Sequence changes at the interface between a designed minibinder and a STAS domain-containing protein

The target was a STAS domain-containing protein, for which a minibinder of 78 residues had been designed.

Target sequence: MRVLIRIDAVEKSARVNVRGVVTPANIRALHVVCRRVAAKLPGYEIVVDLAHARVTAEAMDDLHEHARRSVVSSGIDESVTPCQLRIVDPPEILRIKENA

Starting binder sequence: MRKYYIEGVFDDETGKINFALYSEEKLSEKAKEELLKILQKIDKNAEVSDDGFANVTIPEKDLEPFLDMFLDFFVKNL

Predicted starting complex, target first:
């Protein structure tokens, strides 16, 4: 998994471009990235761009659940840091089928 | 206004992350010294290029504290 964070102070956005394979095993690292970006850049929009990533269905569901809540949990305590989290989905050709 | 980039390459076989840090604009000498001090906590031989490129490798378990330091550096130097 490769993650590129682009921080744009003019637009107040952080684009998290993901490449490679995203699974339930490595998605925790992506949540850490989003959580720390949200904590350090309050008011920024965080866009998780999966357009070029191969993603399992479970990992996609987990990301969309977090985005629907607009919430990134703190790993240190149980407090919740609100953020704008948007997901750009991969095309169907890049989605990993669980029953294949 | 500036754009900053943090790239992490996660290696599942070794459990390590290679960070590449760079910006669109060249860092001032003061900012380069600050970044170098952060990187030297990871690797005493770390360098910051004239173009502001820096690379370090960390264990994945250390992702949160080092990412925080890199983000704090960028926020301070916006």
């Amino acid at each position: 998994m490769r993650v590129l964070i682009r921080i744009d102070a003019v637009e107040k956005s952080a684009r998290v471009n993901v490449r490679g394979v995203v699974t339930p095993a490595n998605i925790r690292a992506l949540h850490v990235v989003c959580r720390r970006v949200a904590a350090k850049l309050p008011g920024y929009e965080i866009v998780v761009d999966l357009a070029h990533a191969r993603v399992t269905a479970e990992a996609m569901d987990d990301l969309h659940e977090h985005a629907r809540r607009s919430v990134v949990s703190s790993g240190i305590d149980e407090s919740v840091t609100p953020c704008q989290l948007r997901i750009v989905d991969p095309p169907e050709i890049l989605r990993i089928k669980e029953n294949a | 206004m500036r754009k900053y980039y943090i790239e992490g390459v996660f290696d599942d076989e070794t459990g390590k992350i290679n960070f590449a840090l760079y910006s669109e604009e060249k860092l001032s000498e003061k900012a380069k010294e600050e970044l170098l001090k952060i990187l030297q906590k990871i690797d005493k031989n770390a360098e910051v290029s004239d173009d502001g490129f820096a690379n370090v490798t960390i264990p994945e378990k250390d992702l949160e504290p080092f990412l925080d330091m890199f983000l704090d550096f960028f926020v301070k130097n916006l």

The structures and the changes in binding described here were all computed by models; none was measured in an experiment.

In the first round, versus the starting design, the Tyr5Phe + Glu7Asp + Val9Asp variant was predicted to be the weaker binder, so the start was kept. All three residues lie on the binder's first strand. Phe5 still lay against the target's Leu4 and Arg6, as Tyr5 had. Asp7 kept the salt bridge of Glu7 with the target's Arg2 and its contact with Leu4, but no longer rested along Arg2. Asp9 added a salt bridge to that same arginine, where Val9 had offered only nonpolar contact. The shorter acid at position 7 may have cost some packing, but the contacts do not clearly explain the loss.

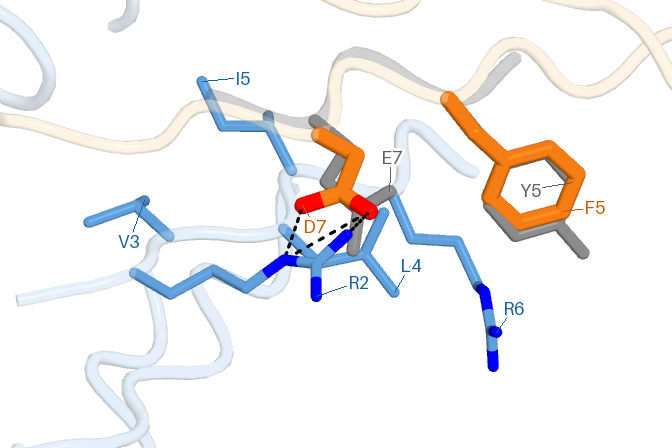
Close-up of Tyr5Phe and Glu7Asp, with the old side chains in gray, the new ones in orange and the target's Arg2, Val3, Leu4, Ile5 and Arg6 in blue. These views use one predicted model apiece and draw its polar contacts as dashes; only those that persist from model to model count as bonds in the text.

The Arg2Lys + Tyr4Gln + Leu67Lys form of the binder was predicted to grip the target far less tightly, and the starting design remained the best so far. The model could not place this variant on the target with confidence, so its new contacts are unknown. Beforehand, the binder's Arg2 had only grazed the target's Ile7, Asp8 and Ala9, and Tyr4 had paired with Ile7 through its backbone. Leu67, on the second helix, had been set against the target's Val33 and Arg36. A lysine there would bring positive charge towards Arg36, which probably contributed, although the three edits were not separated.

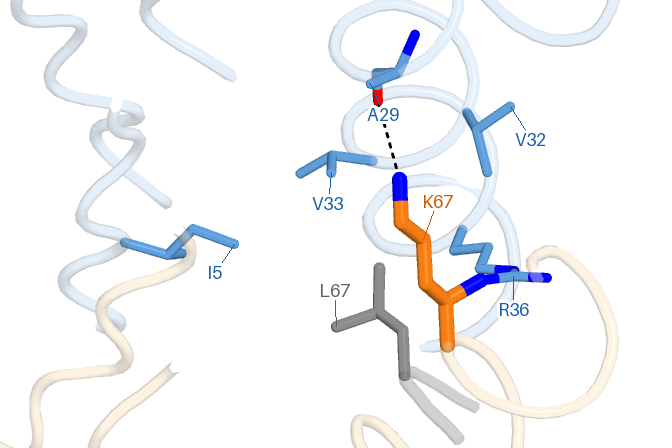
Close-up of Leu67Lys, with the target's Ile5, Ala29, Val32, Val33 and Arg36.

In the third round, the Met1Tyr + Tyr5Phe variant was predicted to bind the target less tightly than the best design so far, and it was set aside. Met1, in the loop before the first strand, had lain against the target's Val10; Tyr1 made only slight contact with it. Phe5 kept its contact with the target's Arg6 but lost the one with Leu4. Elsewhere, the binder's Asp12 gained a hydrogen bond to the target's Asn26. The lost nonpolar contact probably outweighed that gain, though which edit mattered more cannot be told.

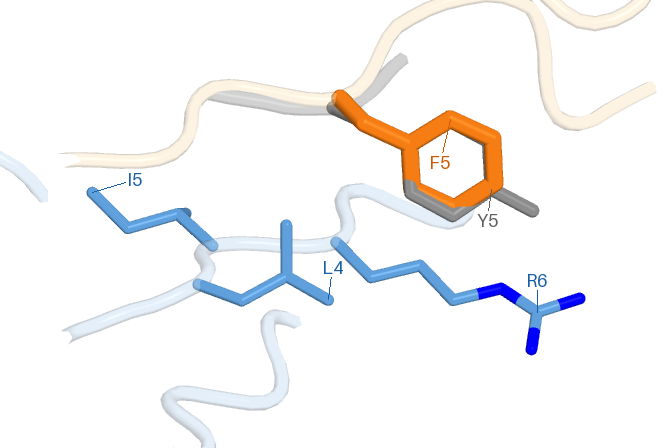
Close-up of Tyr5Phe, with the target's Leu4, Ile5 and Arg6.

When Glu7Asp + Asp68Ser was introduced, the complex with the target was predicted to be weaker, and the start was again retained. Asp7 behaved as it had in the first round, holding its salt bridge with the target's Arg2 and its contact with Leu4 while losing the packing along Arg2. On the second helix, Asp68 had formed a salt bridge with the target's Arg36 and leaned on Lys40. Ser68 made only faint contact with either. An uncharged serine cannot balance two positive residues as an aspartate can, which is a likely part of the loss.

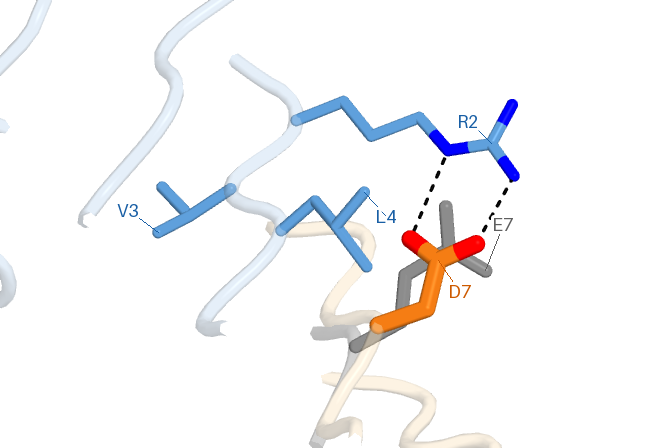
Close-up of Glu7Asp, with the target's Arg2, Val3 and Leu4.

For binding to the target, Val9Glu + Glu64Asp was predicted to be detrimental, and neither edit was carried forward. Glu9 gained a salt bridge with the target's Arg2 while still lying against it. Asp64, on the second helix, kept the salt bridge of Glu64 with Arg36 but now rested on Val32 instead of Arg36. Further salt bridges appeared between the binder's Glu60 and the target's Arg28, and between Asp68 and Lys40, and Leu67 newly reached Val32. Against these gains, Glu7 no longer packed along Arg2, and Phe10 lost its contact with Val3. On balance the contacts do not explain the result; added salt bridges evidently did not guarantee a better prediction.

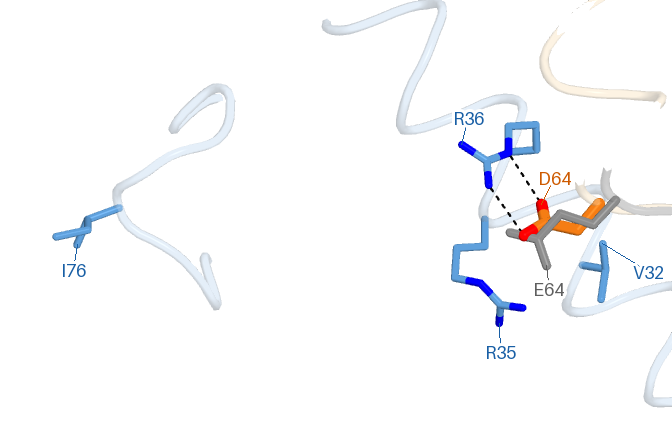
Close-up of Glu64Asp, with the target's Val32, Arg35, Arg36 and Ile76.

Versus the best design so far, the Tyr4Phe + Val75Ala variant was predicted to be about an equally good binder, and the start was left unchanged. Position 4 pairs with the target's Ile7 through its backbone, and Phe4 preserved that hydrogen bond. Val75, late in the second helix, had made only marginal contact with the target's Lys40 and Leu41, and Ala75 did the same. The near-neutral outcome fits these unchanged contacts: the hydroxyl of Tyr4 had no listed partner on the target, so its removal probably cost little.

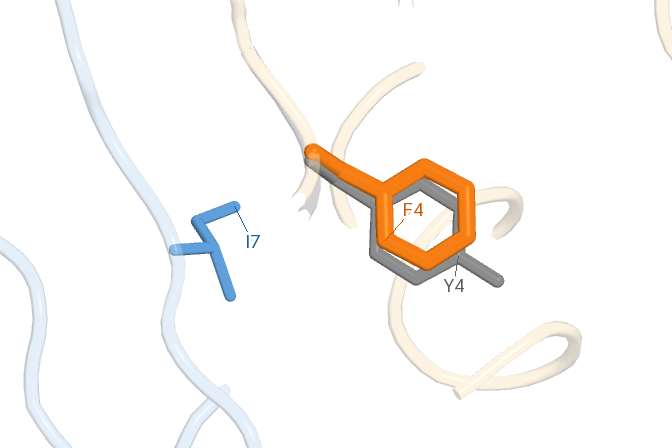
Close-up of Tyr4Phe, with the target's Ile7.

The Glu7Asp + Phe10Thr form of the binder was predicted to grip the target less tightly, and it was not adopted. Asp7 again kept its charge pairing with the target's Arg2 but not its packing there. At the end of the first strand, Phe10 had covered the target's Met1, Val3 and Ala29 while its backbone bonded to Met1. Thr10 retained the backbone bond and added a side-chain hydrogen bond to the backbone of Met1, but all the ring's packing was gone. The small, partly polar threonine was probably a poor substitute for an aromatic ring on this nonpolar patch, although Glu7Asp may have shared in the loss.

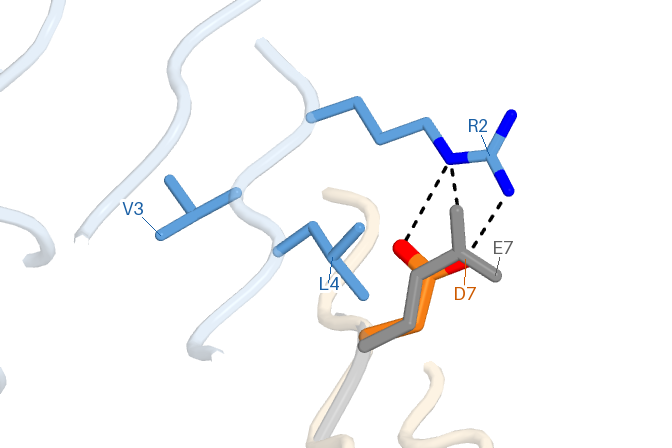
Close-up of Glu7Asp, with the target's Arg2, Val3 and Leu4.

In round eight, the Glu7Gln + Glu64Gln variant was predicted to bind the target about as tightly as the best design so far, which stayed in place. Both edits removed a negative charge while leaving the side chain nearly the same size. Gln7 still lay against the target's Arg2 and Leu4, and Gln64 against Arg36, but both salt bridges were lost. Asp68 also lost its packing on Arg36. The result suggests that at positions 7 and 64 the length and packing of the side chain may count for at least as much as its charge.

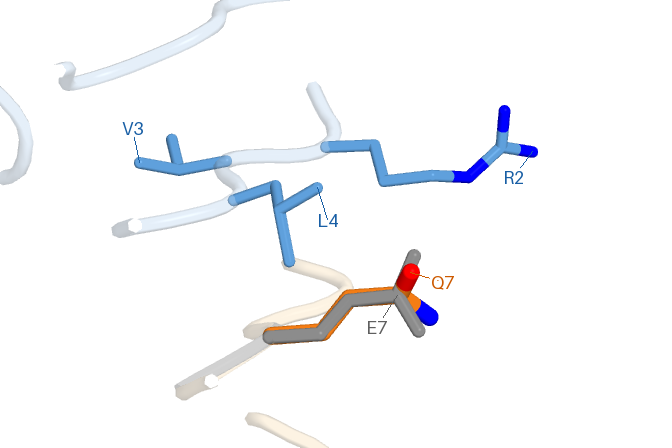
Close-up of Glu7Gln, with the target's Arg2, Val3 and Leu4.

When Phe10Leu + Leu67Val was introduced, the complex with the target was predicted to be weaker, and the start was kept. Leu10 held the backbone hydrogen bond with the target's Met1, but its side chain rested on Asn26 rather than on Met1, Val3 and Ala29. Val67 still lay against the target's Arg36 but no longer met Val33. Both new side chains are smaller than the old, and both left nonpolar target surface less well covered, which probably explains the direction of the change.

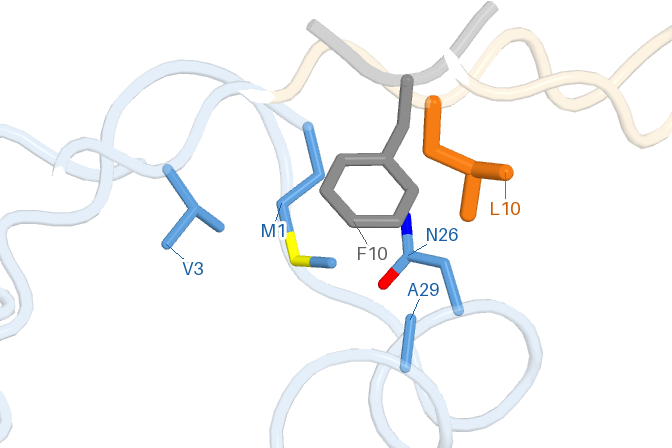
Close-up of Phe10Leu, with the target's Met1, Val3, Asn26 and Ala29.

For binding to the target, Lys3Phe + Glu7Ile + Leu71Tyr was predicted to be strongly detrimental, and the starting design stood. The model found no reliable placement for the complex. In the start, Lys3 had formed a salt bridge with the target's Asp8, and Glu7 one with its Arg2; neither nonpolar replacement could do so. Leu71, on the second helix, had sat among the target's Arg36, Val37 and Lys40, where a tyrosine is bulkier and more polar. The loss of two charge pairings at once may have contributed, but the share of each edit is unknown.

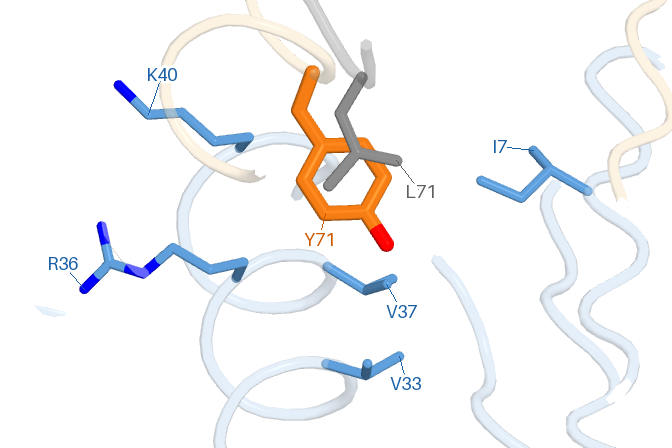
Close-up of Leu71Tyr, with the target's Ile7, Val33, Arg36, Val37 and Lys40.

Versus the best design so far, the Met1Leu + Glu64Met + Leu71Glu variant was predicted to be by far the weaker binder, and it was discarded. Once more no dependable arrangement of the complex emerged. Met1 had touched the target's Val10, Glu64 had paired with Arg36, and Leu71 had lain across Arg36, Val37 and Lys40. Glu71 would bring a negative charge near two positive residues, yet the prediction was still poor. Probably the nonpolar contact made by Leu71 was not replaceable by charge, although the other edits could also have done harm.

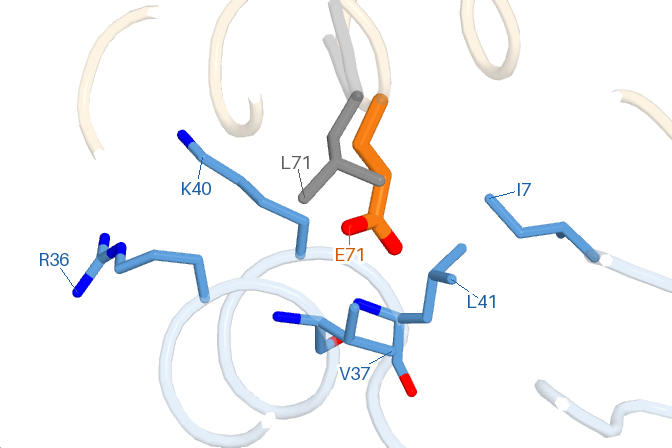
Close-up of Leu71Glu, with the variant laid onto the earlier design's pose and the target's Ile7, Arg36, Val37, Lys40 and Leu41 drawn.

The Tyr5Phe + Leu67Glu form of the binder was predicted to grip the target far less tightly, so the start was still the best design so far. The variant could not be docked with any confidence. Tyr5 had lain against the target's Leu4 and Arg6, and Leu67 against Val33 and Arg36. Tyr5Phe had already appeared in two variants with smaller losses, so suspicion falls on Leu67Glu, which would set a charged group against nonpolar Val33. The two edits were not tested apart in this round.

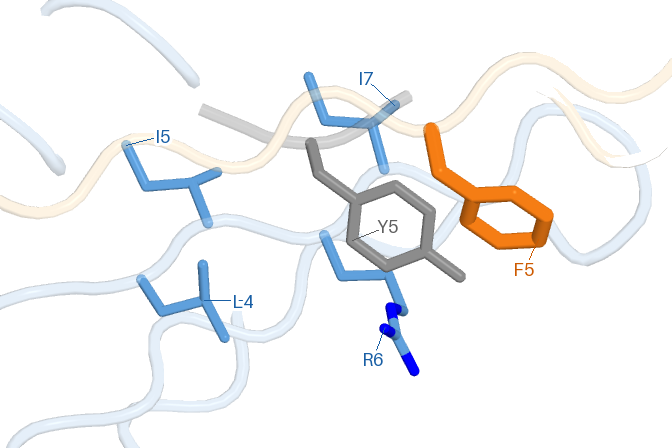
Close-up of Tyr5Phe, with the target's Leu4, Ile5, Arg6 and Ile7.

In round thirteen, the Tyr4Phe + Val9Asp + Asp12Glu variant was predicted to bind the target more tightly than the best design so far, and all three edits were carried forward. Phe4 kept its backbone hydrogen bond with the target's Ile7. Asp9 exchanged the nonpolar contact of Val9 with the target's Arg2 for a salt bridge. In the loop after the strand, Asp12 had only brushed Asn26, whereas the longer Glu12 lay against it and formed a hydrogen bond. The new polar contacts at positions 9 and 12 probably helped together; since Val9Asp had also featured in the losing first variant, it cannot be credited alone.

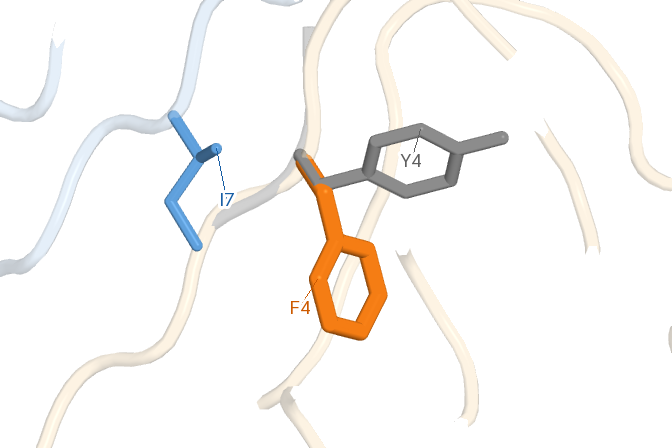
Close-up of Tyr4Phe, with the target's Ile7.

When Asp68Ser + Leu78His was introduced into this new best design, the complex with the target was predicted to be much weaker, and the edits were dropped. Ser68 formed a hydrogen bond to the target's Arg36, but the salt bridge of Asp68 and its contact with Lys40 were lost. At the binder's end, Leu78 had lightly touched the target's Ala9 and Tyr44, and His78 settled more firmly on Ala9. Losing the negative charge beside Arg36 and Lys40 probably hurt, as it may have in the earlier Asp68Ser variant, but the contacts do not account for so large a drop.

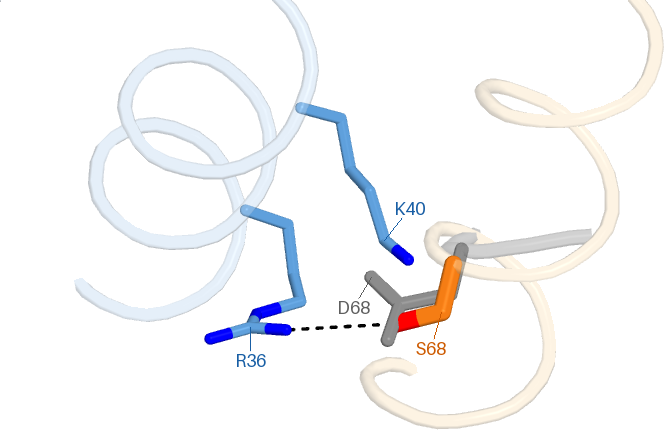
Close-up of Asp68Ser, with the target's Arg36 and Lys40.

For binding to the target, Met1Ile + Asp9Glu + Phe74Leu was predicted to be detrimental, and the best design so far was unchanged. Ile1 lost the slight contact of Met1 with the target's Ala9. Glu9 lay along the target's Arg2 but no longer formed the salt bridge made by Asp9, and Glu7 lost its own packing on that arginine. Phe74, on the second helix, had covered the target's Ile7, Ala9 and Leu41; Leu74 met only Ile7. The smaller side chain at position 74 probably contributed, without being the proven cause.

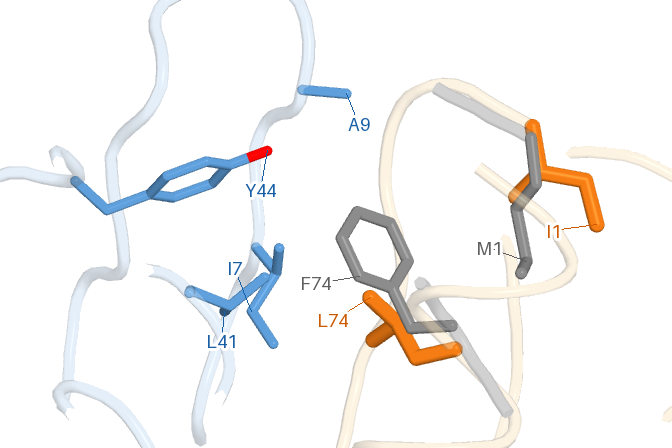
Close-up of Met1Ile and Phe74Leu, with the target's Ile7, Ala9, Leu41 and Tyr44.

Versus the best design so far, the Gly8Leu + Phe19Val variant was predicted to be the stronger binder, and both edits were retained. Leu8, on the first strand, kept the backbone hydrogen bond of Gly8 with the target's Val3, and its side chain gained no listed contact. Position 19, on the second strand, had no steady contact with the target before or after. Nearby, Asp9 came to rest on the target's Arg2, while Glu7 lost its packing on Arg2 and Leu4. These contacts do not explain the gain. It may instead arise within the binder itself, which they do not describe.

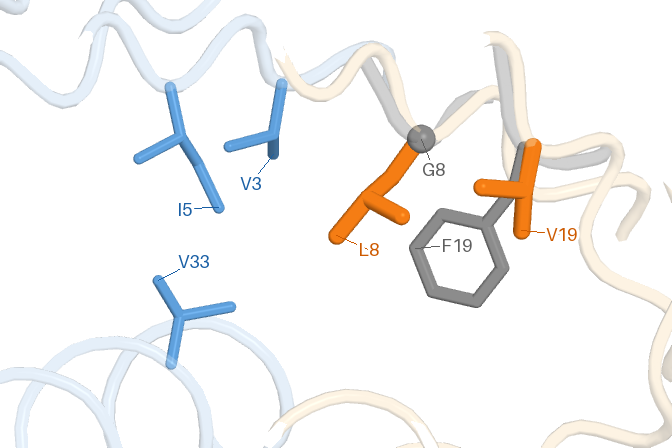
Close-up of Gly8Leu and Phe19Val, with the target's Val3, Ile5 and Val33.

The Ile6Val + Leu67Asp form of the binder was predicted to grip the target less tightly, and the design carrying Leu8 and Val19 was kept. Val6 preserved both the backbone hydrogen bond and the packing of Ile6 with the target's Ile5. Asp67 stayed against the target's Arg36 but lost Val33. Glu7 regained contact with Arg2, and Glu64 newly met Val32, without rescuing the prediction. The likeliest reason is that a charged aspartate could not replace the nonpolar contact of Leu67 with Val33, even with Arg36 close by.

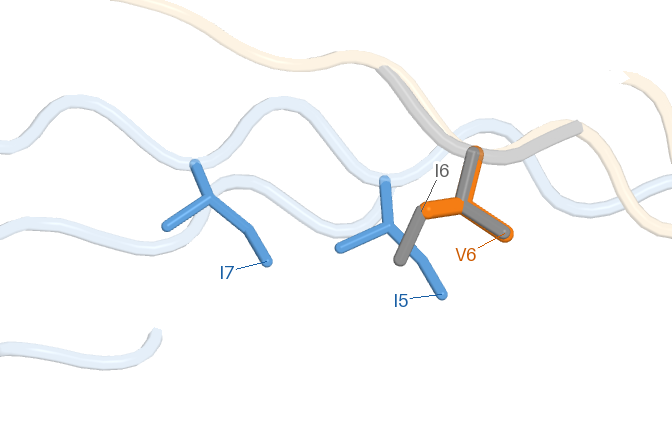
Close-up of Ile6Val, with the target's Ile5 and Ile7.

The overall best design was therefore the one carrying Tyr4Phe, Gly8Leu, Val9Asp, Asp12Glu and Phe19Val, and it was predicted to bind far better than the start.

Final binder sequence: MRKFYIELDFDEETGKINVALYSEEKLSEKAKEELLKILQKIDKNAEVSDDGFANVTIPEKDLEPFLDMFLDFFVKNL

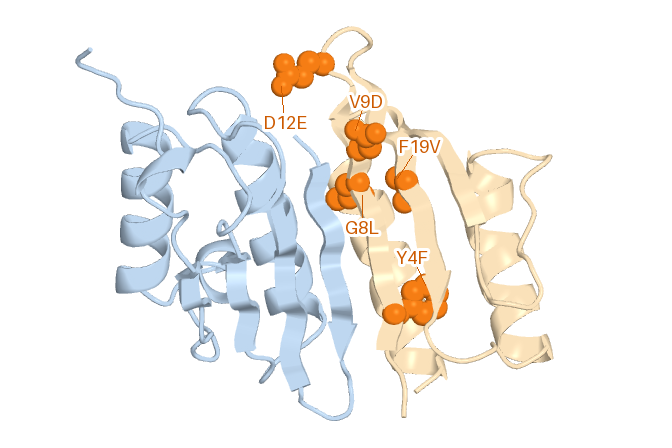
The whole final complex, with the target in pale blue, the binder in pale orange and the side chains that differ from the start shown as orange spheres.

Taken together, the predictions favor a binder that meets this target with a strand and a helix. The strand runs beside the target's own edge strand, and its backbone hydrogen bonds, from positions 4, 6, 8 and 10, persisted through every edit for which a confident complex was modelled. Position 10 appears to need a large aromatic side chain over Met1, Val3 and Ala29, since both smaller replacements came with losses. Tyrosine is the safer choice at position 5, because phenylalanine never appeared in an improved variant, though it was never tested alone. Phenylalanine was acceptable at position 4.

On the helix, the predictions favor leucine at positions 67 and 71, facing Val33, Val37 and the nonpolar parts of Arg36 and Lys40. Every replacement at either position accompanied a loss, and charged ones were among the worst. Phenylalanine at position 74 seems worth keeping over Ile7, Ala9 and Leu41. Around this nonpolar core, the target's Arg36 and Lys40 favor an acid at position 68, where serine twice accompanied a loss. At position 64, glutamate or glutamine appeared suitable, and shortening to aspartate did not help.

Near the target's Arg2, glutamate or glutamine served at position 7, whereas aspartate accompanied a loss each time. Aspartate at position 9 belonged to the improved design, but its benefit depended on its companions or remains unproven. What the predictions advise against is placing charge where leucine meets the valines, trimming the large nonpolar side chains, and counting on extra salt bridges to make up for lost packing.